# Fitting an antibody to a winged helix-turn-helix domain

How can a few antibody loops hold a surface that mixes positive charge, negative charge and exposed hydrophobic side chains? Covering a charge costs it water, while leaving a hydrophobic patch uncovered wastes an opportunity. That was the problem posed by this site on a winged helix-turn-helix domain-containing protein from Acinetobacter. All structures and binding effects described here were predicted, not measured.

Target sequence: MSNLMNPAHIEIFKRFMAVIKAVNSLRVATRSEINKIALPNLSSRSAQRYLSELVDEGYLRYIGNPRSEYRYFITDKARELFQSLLKSGGNDA

Starting antibody Fv: VH: EVQLVESGGGLVQPGRSLRLSCTTSGFTFRKSTSSWFRQAPGKGLEWVGFIRDKTKNYTAEYAAFVKGRFTISRDDSRSIAYLQMTSLKPEDTAVYYCSRGSQVDLSAVYWGQGTLVTVSS VL: DILMTQTPLSLSVTPGQPASISCKSSQSLLRFNRYNPLYWYLQKPGQSPQLLIYEAEFRYSGVPERFSGSGSGTDFTLKIRRVEAEDVGVYYCMQALQPPYTFGQGTKVEIK

Numbering runs sequentially along each chain, rather than following an antibody convention.

In the starting model, heavy-chain CDR-H3 lay along the target's strand from Arg61 to Ile63. Light-chain CDR-L1 reached target Arg27, Asp76 and Arg79, while the CDR-L2 region covered Val28, Ile63 and Phe73. Each mutant was built from the best design so far and compared with it.

## 1. Heavy-chain K56L

The predicted effect of heavy-chain K56L was negative. The lysine, in CDR-H2, had only grazed target Asp56, and the leucine mutant could not be placed reliably. Even a distant attraction to that aspartate may have helped.

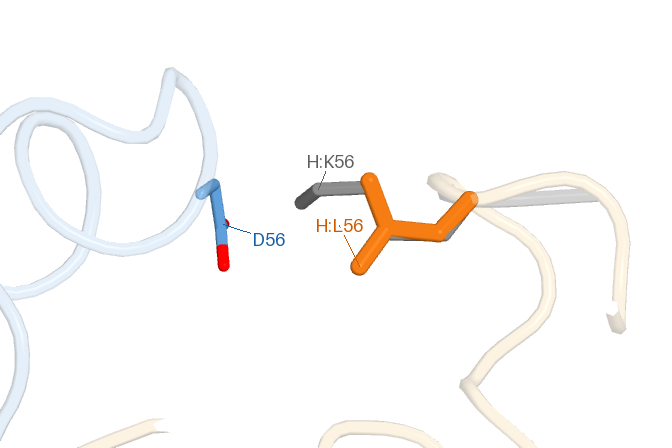
Heavy-chain K56L overlaid on the earlier pose near target Asp56, with the old side chain gray, the new one orange and target residues blue. These views use one predicted model apiece and draw its polar contacts as dashes; the text counts only contacts that most of the models share.

## 2. Heavy-chain S102I

Heavy-chain S102I came out about level in the prediction. This CDR-H3 serine rested against target Tyr62, and isoleucine extended the contact to Ile63 and Gly64. Covering more surface brought no evident gain, so serine stayed.

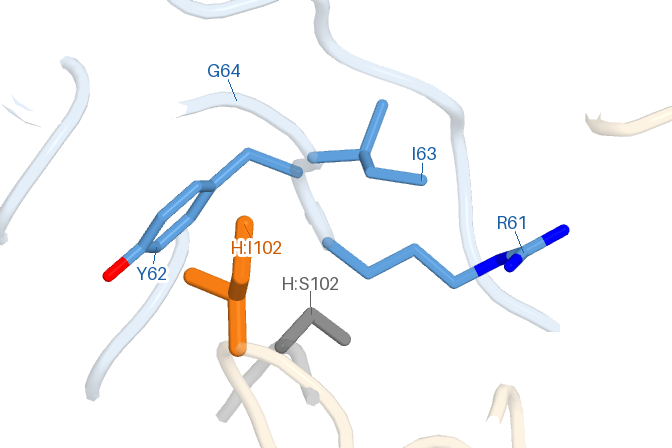
Heavy-chain S102I beside target Arg61, Tyr62, Ile63 and Gly64.

## 3. Light-chain L30Q

With light-chain L30Q, the design fell behind in the prediction. The leucine had no lasting contact with the target, yet the mutant's position became uncertain. Contacts did not explain this; perhaps leucine supported the shape of CDR-L1.

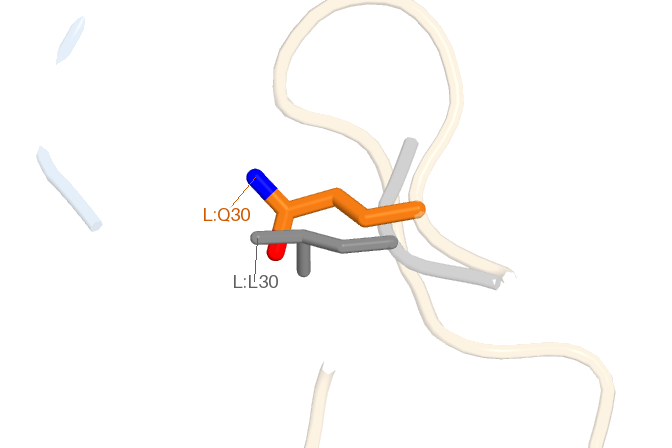
Light-chain L30Q overlaid on the earlier pose, with no target residue close enough to draw.

## 4. Light-chain R34Y

Light-chain R34Y also had a negative predicted effect. The CDR-L1 arginine had hydrogen-bonded to the backbone of target Asn24 and, through its own backbone, to Arg27. Tyrosine removed a positive charge near target Arg79, but gave no dependable complex. Arginine's reach and hydrogen bonding may have outweighed that repulsion.

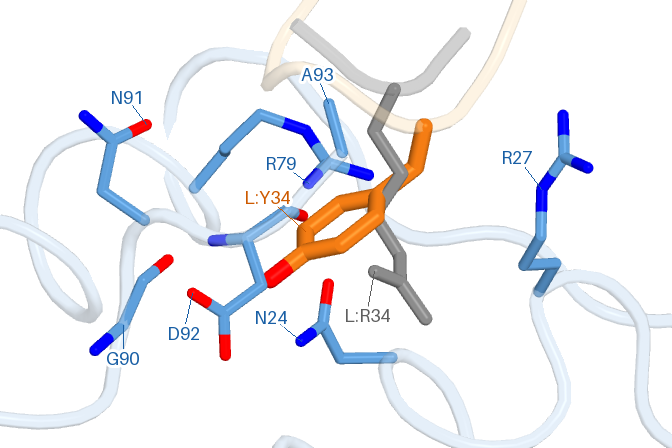
Light-chain R34Y overlaid on the earlier pose near target Asn24, Arg27 and Arg79.

## 5. Heavy-chain K56N

Heavy-chain K56N came out behind in the prediction. Like leucine, asparagine left the binding arrangement unresolved. Polarity alone was therefore insufficient, suggesting that lysine's charge or length mattered near target Asp56.

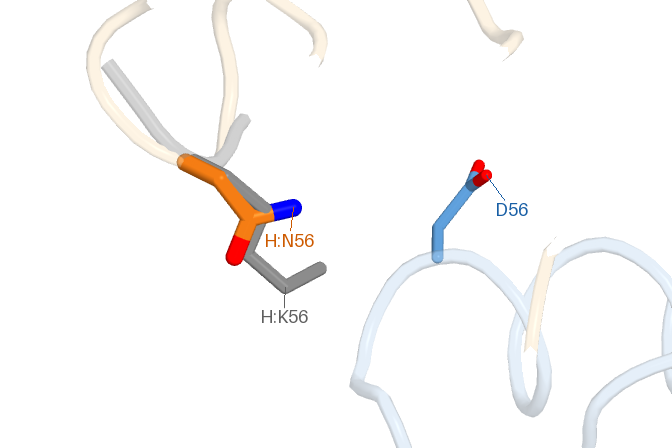
Heavy-chain K56N overlaid on the earlier pose near target Asp56.

## 6. Light-chain E57Q

For light-chain E57Q, the predicted effect was negative. The CDR-L2 glutamate had formed a salt bridge with target Arg27, and the mutant found no convincing fit. Since glutamine has nearly the same shape, the missing charge was the likely cause.

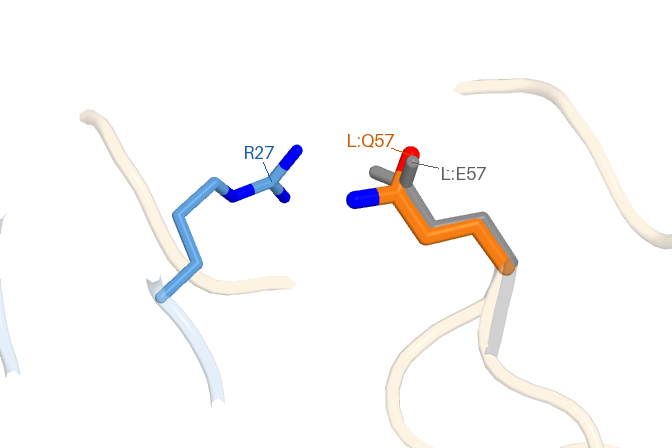
Light-chain E57Q overlaid on the earlier pose near target Arg27.

## 7. Light-chain F32V

Light-chain F32V came out ahead in the prediction and became the best design so far. Phenylalanine had leaned against target Asp76 and Arg79. Valine kept those contacts, added Glu80, and allowed a hydrogen bond from its backbone to Asp76.

Next door, light-chain Asn33 gained a hydrogen bond to the backbone of target Ile74, although light-chain Arg34 and Tyr35 lost some packing. The smaller side chain apparently let CDR-L1 settle closer to this charged helix.

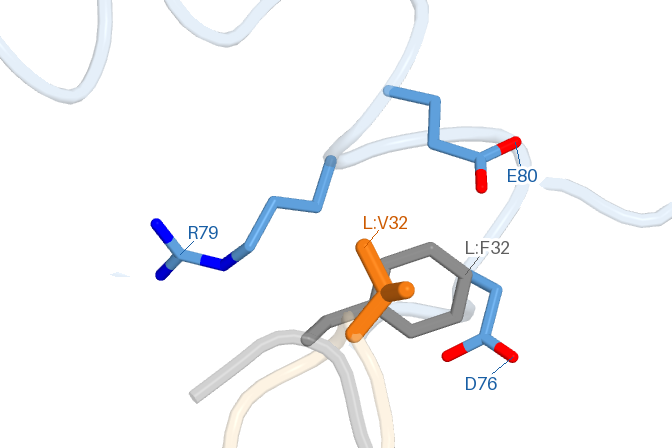
Light-chain F32V near target Asp76, Arg79 and Glu80, with the old binder overlaid on the new pose.

## 8. Light-chain N33S

The predicted effect of light-chain N33S was positive, and it was carried forward. Both residues nestled against target Ile74, Thr75 and Asp76, with a backbone hydrogen bond to Asp76. Serine traded asparagine's bond to the Ile74 backbone for a side-chain bond to Asp76.

Light-chain Tyr35 also reached target Ile74, while light-chain Arg31 lost its salt bridge with Asp76. A short hydroxyl side chain seemed to suit this aspartate well enough to cover that loss.

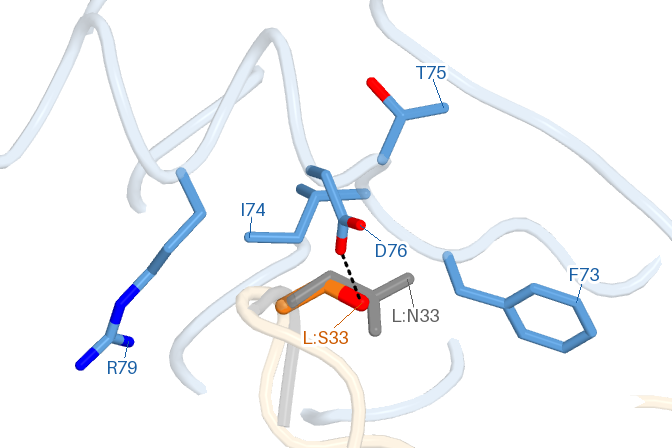
Light-chain N33S beside target Ile74, Thr75 and Asp76.

## 9. Light-chain Y35V

Light-chain Y35V finished behind in the prediction. The CDR-L1 tyrosine had lain against target Arg27, Phe73 and Ile74, and hydrogen-bonded to the Arg27 backbone. Valine lost all of this and merely brushed Arg61. It was presumably too short to fill the space, and it had no hydroxyl to offer.

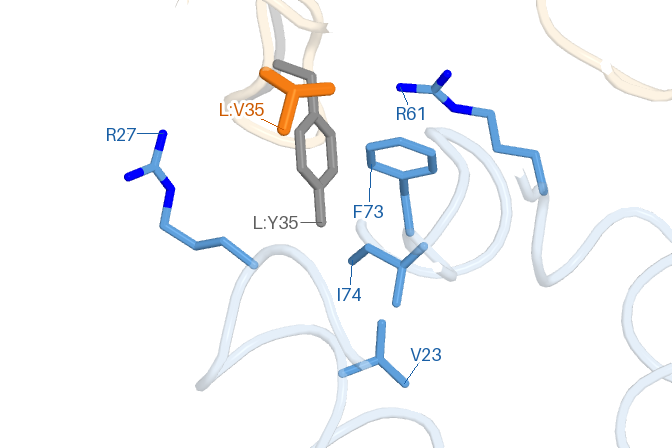
Light-chain Y35V among target Arg27, Arg61, Phe73 and Ile74.

## 10. Light-chain Y101L

The predicted effect of light-chain Y101L was neutral. Neither residue at this CDR-L3 position made sustained contact with the target. Contacts appeared elsewhere, including a salt bridge from heavy-chain Lys31 to target Asp56, but without an overall advantage, and tyrosine remained.

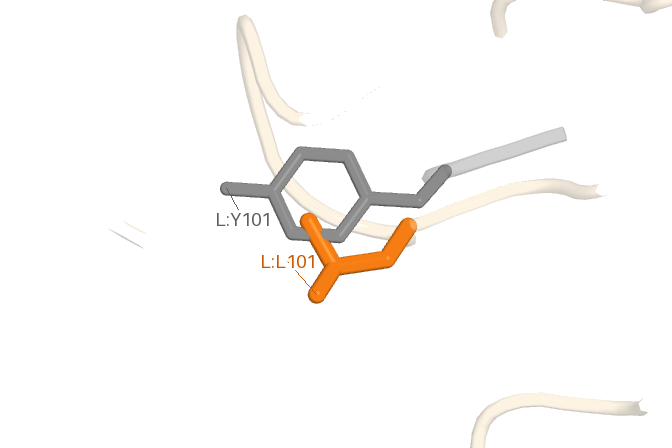
Light-chain Y101L, with no target residue close enough to draw.

## 11. Light-chain S33P

Light-chain S33P came out far behind in the prediction. Serine had bonded to target Asp76 through both backbone and side chain, whereas the proline mutant had no trustworthy placement. Proline lacks both a backbone NH and a hydroxyl, and its ring may also have distorted the loop.

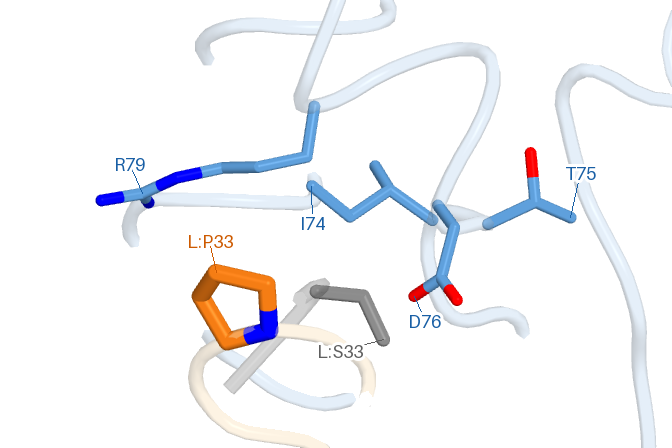
Light-chain S33P overlaid on the earlier pose near target Ile74, Thr75 and Asp76.

## 12. Light-chain F58R

For light-chain F58R, the predicted effect was strongly negative. The CDR-L2 phenylalanine had covered target Arg27 and Val28, and with arginine the complex became poorly defined. The substitution probably gave up hydrophobic packing while bringing like charges together.

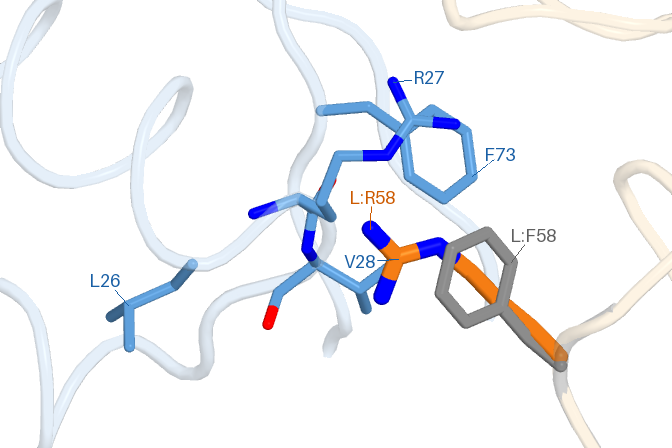
Light-chain F58R overlaid on the earlier pose near target Arg27 and Val28.

## 13. Heavy-chain D105Y + light-chain F58W

Together, heavy-chain D105Y + light-chain F58W fell far behind in the prediction. The CDR-H3 aspartate by then only skimmed target Arg61, while the phenylalanine sat against Arg27 and Val28. No reliable arrangement emerged for the mutant. Added bulk or lost charge could have been responsible, but neither substitution was tested alone.

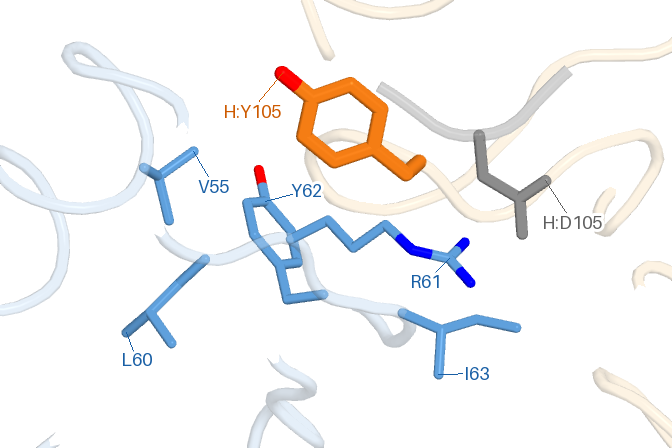
Heavy-chain D105Y overlaid on the earlier pose near target Val55, Arg61 and Tyr62.

## 14. Light-chain P37G

Light-chain P37G had a positive predicted effect and joined the best design so far. Neither proline nor glycine held a contact with the target, so the interface offered no direct explanation. Glycine may have freed CDR-L1 to adopt a more suitable conformation.

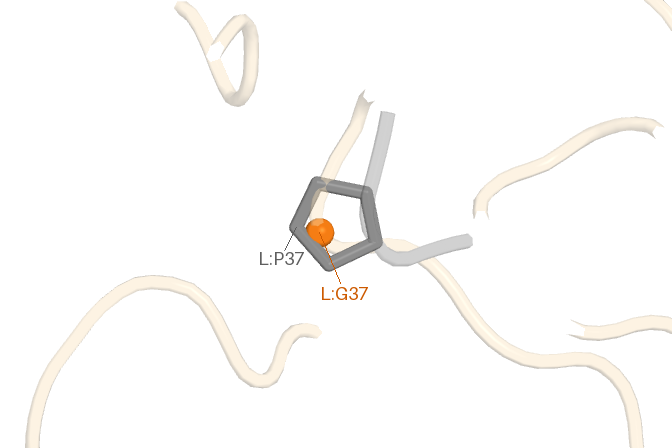
Light-chain P37G, with no target residue close enough to draw.

## 15. Light-chain Y54E

The prediction put light-chain Y54E far behind. This framework tyrosine had rested on target Ile63 and Phe73, and the glutamate mutant could not be positioned with confidence. Replacing an aromatic ring with a charge likely made that hydrophobic patch costly to cover.

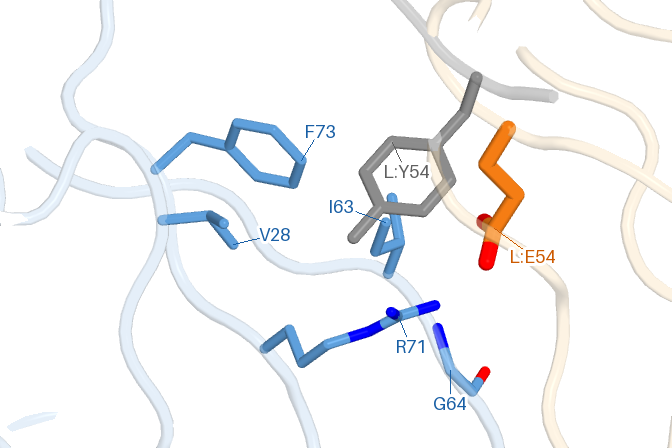
Light-chain Y54E near target Val28, Ile63, Arg71 and Phe73.

## 16. Heavy-chain V104N + Y110D

Heavy-chain V104N + Y110D came out ahead in the prediction, and both CDR-H3 substitutions were kept. At position 104, valine's packing against target Arg61 gave way to a hydrogen bond from asparagine to the Val55 backbone. At 110, tyrosine had touched and hydrogen-bonded to target Asn65, whereas aspartate had no persistent partner. The new bond may have helped, but the gain could only be assigned to the pair.

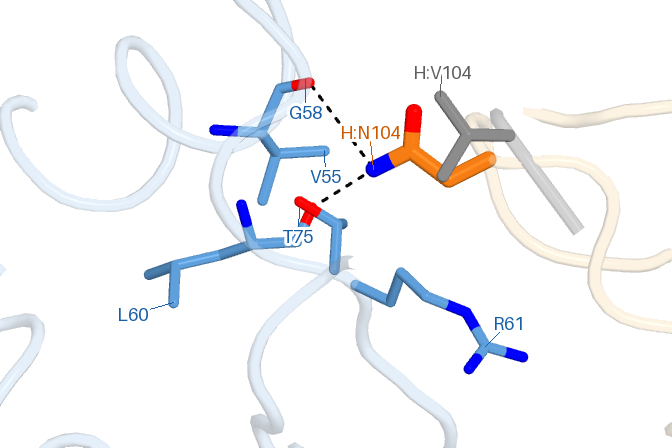
Heavy-chain V104N near target Val55, Gly58, Leu60 and Arg61.

## 17. Light-chain Y35Q

With light-chain Y35Q, the predicted effect was negative. Glutamine preserved the hydrogen bond to the backbone of target Arg27 and the contact with Phe73, but lost the packing against Arg27 and Ile74. New contacts elsewhere did not compensate. Taken with the valine mutant, this suggested that tyrosine's broad ring mattered beyond its hydrogen bond.

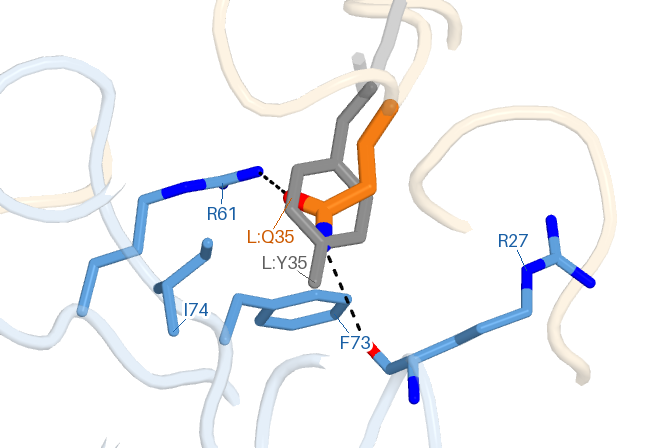
Light-chain Y35Q among target Arg27, Arg61, Phe73 and Ile74.

## 18. Light-chain S33T

Light-chain S33T came out behind in the prediction. Threonine kept the backbone bond to target Asp76 but lost serine's side-chain bond and packing there. Light-chain Arg34, Tyr35 and Phe58 also lost contacts. The extra methyl group may have turned the hydroxyl away or crowded the loop.

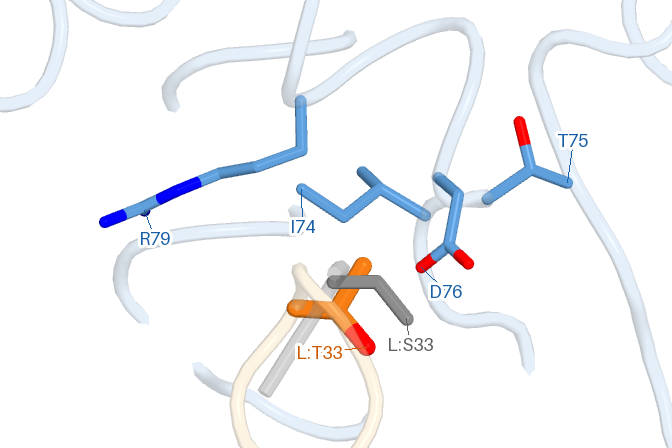
Light-chain S33T beside target Ile74, Thr75, Asp76 and Arg79.

## What this target wants from a binder

The best design overall carried light-chain F32V + N33S + P37G and heavy-chain V104N + Y110D. It came out far ahead of the start in the prediction, with a confidently modelled interface.

Final antibody Fv: VH: EVQLVESGGGLVQPGRSLRLSCTTSGFTFRKSTSSWFRQAPGKGLEWVGFIRDKTKNYTAEYAAFVKGRFTISRDDSRSIAYLQMTSLKPEDTAVYYCSRGSQNDLSAVDWGQGTLVTVSS VL: DILMTQTPLSLSVTPGQPASISCKSSQSLLRVSRYNGLYWYLQKPGQSPQLLIYEAEFRYSGVPERFSGSGSGTDFTLKIRRVEAEDVGVYYCMQALQPPYTFGQGTKVEIK

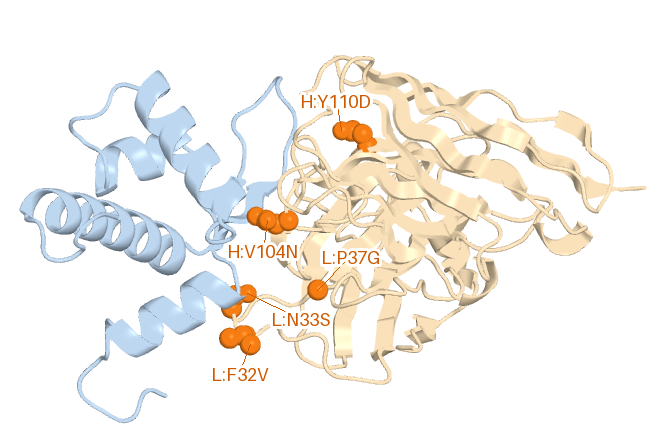
The whole final complex, with the target pale blue, the binder pale orange and side chains that differ from the start as orange spheres.

The predictions favored small residues facing target Asp76: light-chain Val32 and Ser33, both bonding through their backbones, with serine adding its hydroxyl. They favored aromatic rings at light-chain Tyr35, Tyr54 and Phe58, over target Arg27, Val28, Ile63, Phe73 and Ile74. Around those rings, light-chain Glu57 paired with target Arg27, and light-chain Glu55, never varied, paired with Arg61.

On the heavy chain, CDR-H3 supplied hydrogen bonds to the target backbone from Arg100, Ser102 and Asn104, the last favored together with Asp110. The predictions also preferred heavy-chain Lys56 and light-chain Leu30, Arg34 and Gly37 to the alternatives tried.

They argued against putting charges in place of light-chain Tyr54 or Phe58, shrinking Tyr35, neutralizing Glu57, or replacing Ser33 with proline or threonine. The favored binder met the hydrophobic patch with rings, Arg27 with an opposite charge, and Asp76 with a compact, hydrogen-bonding loop.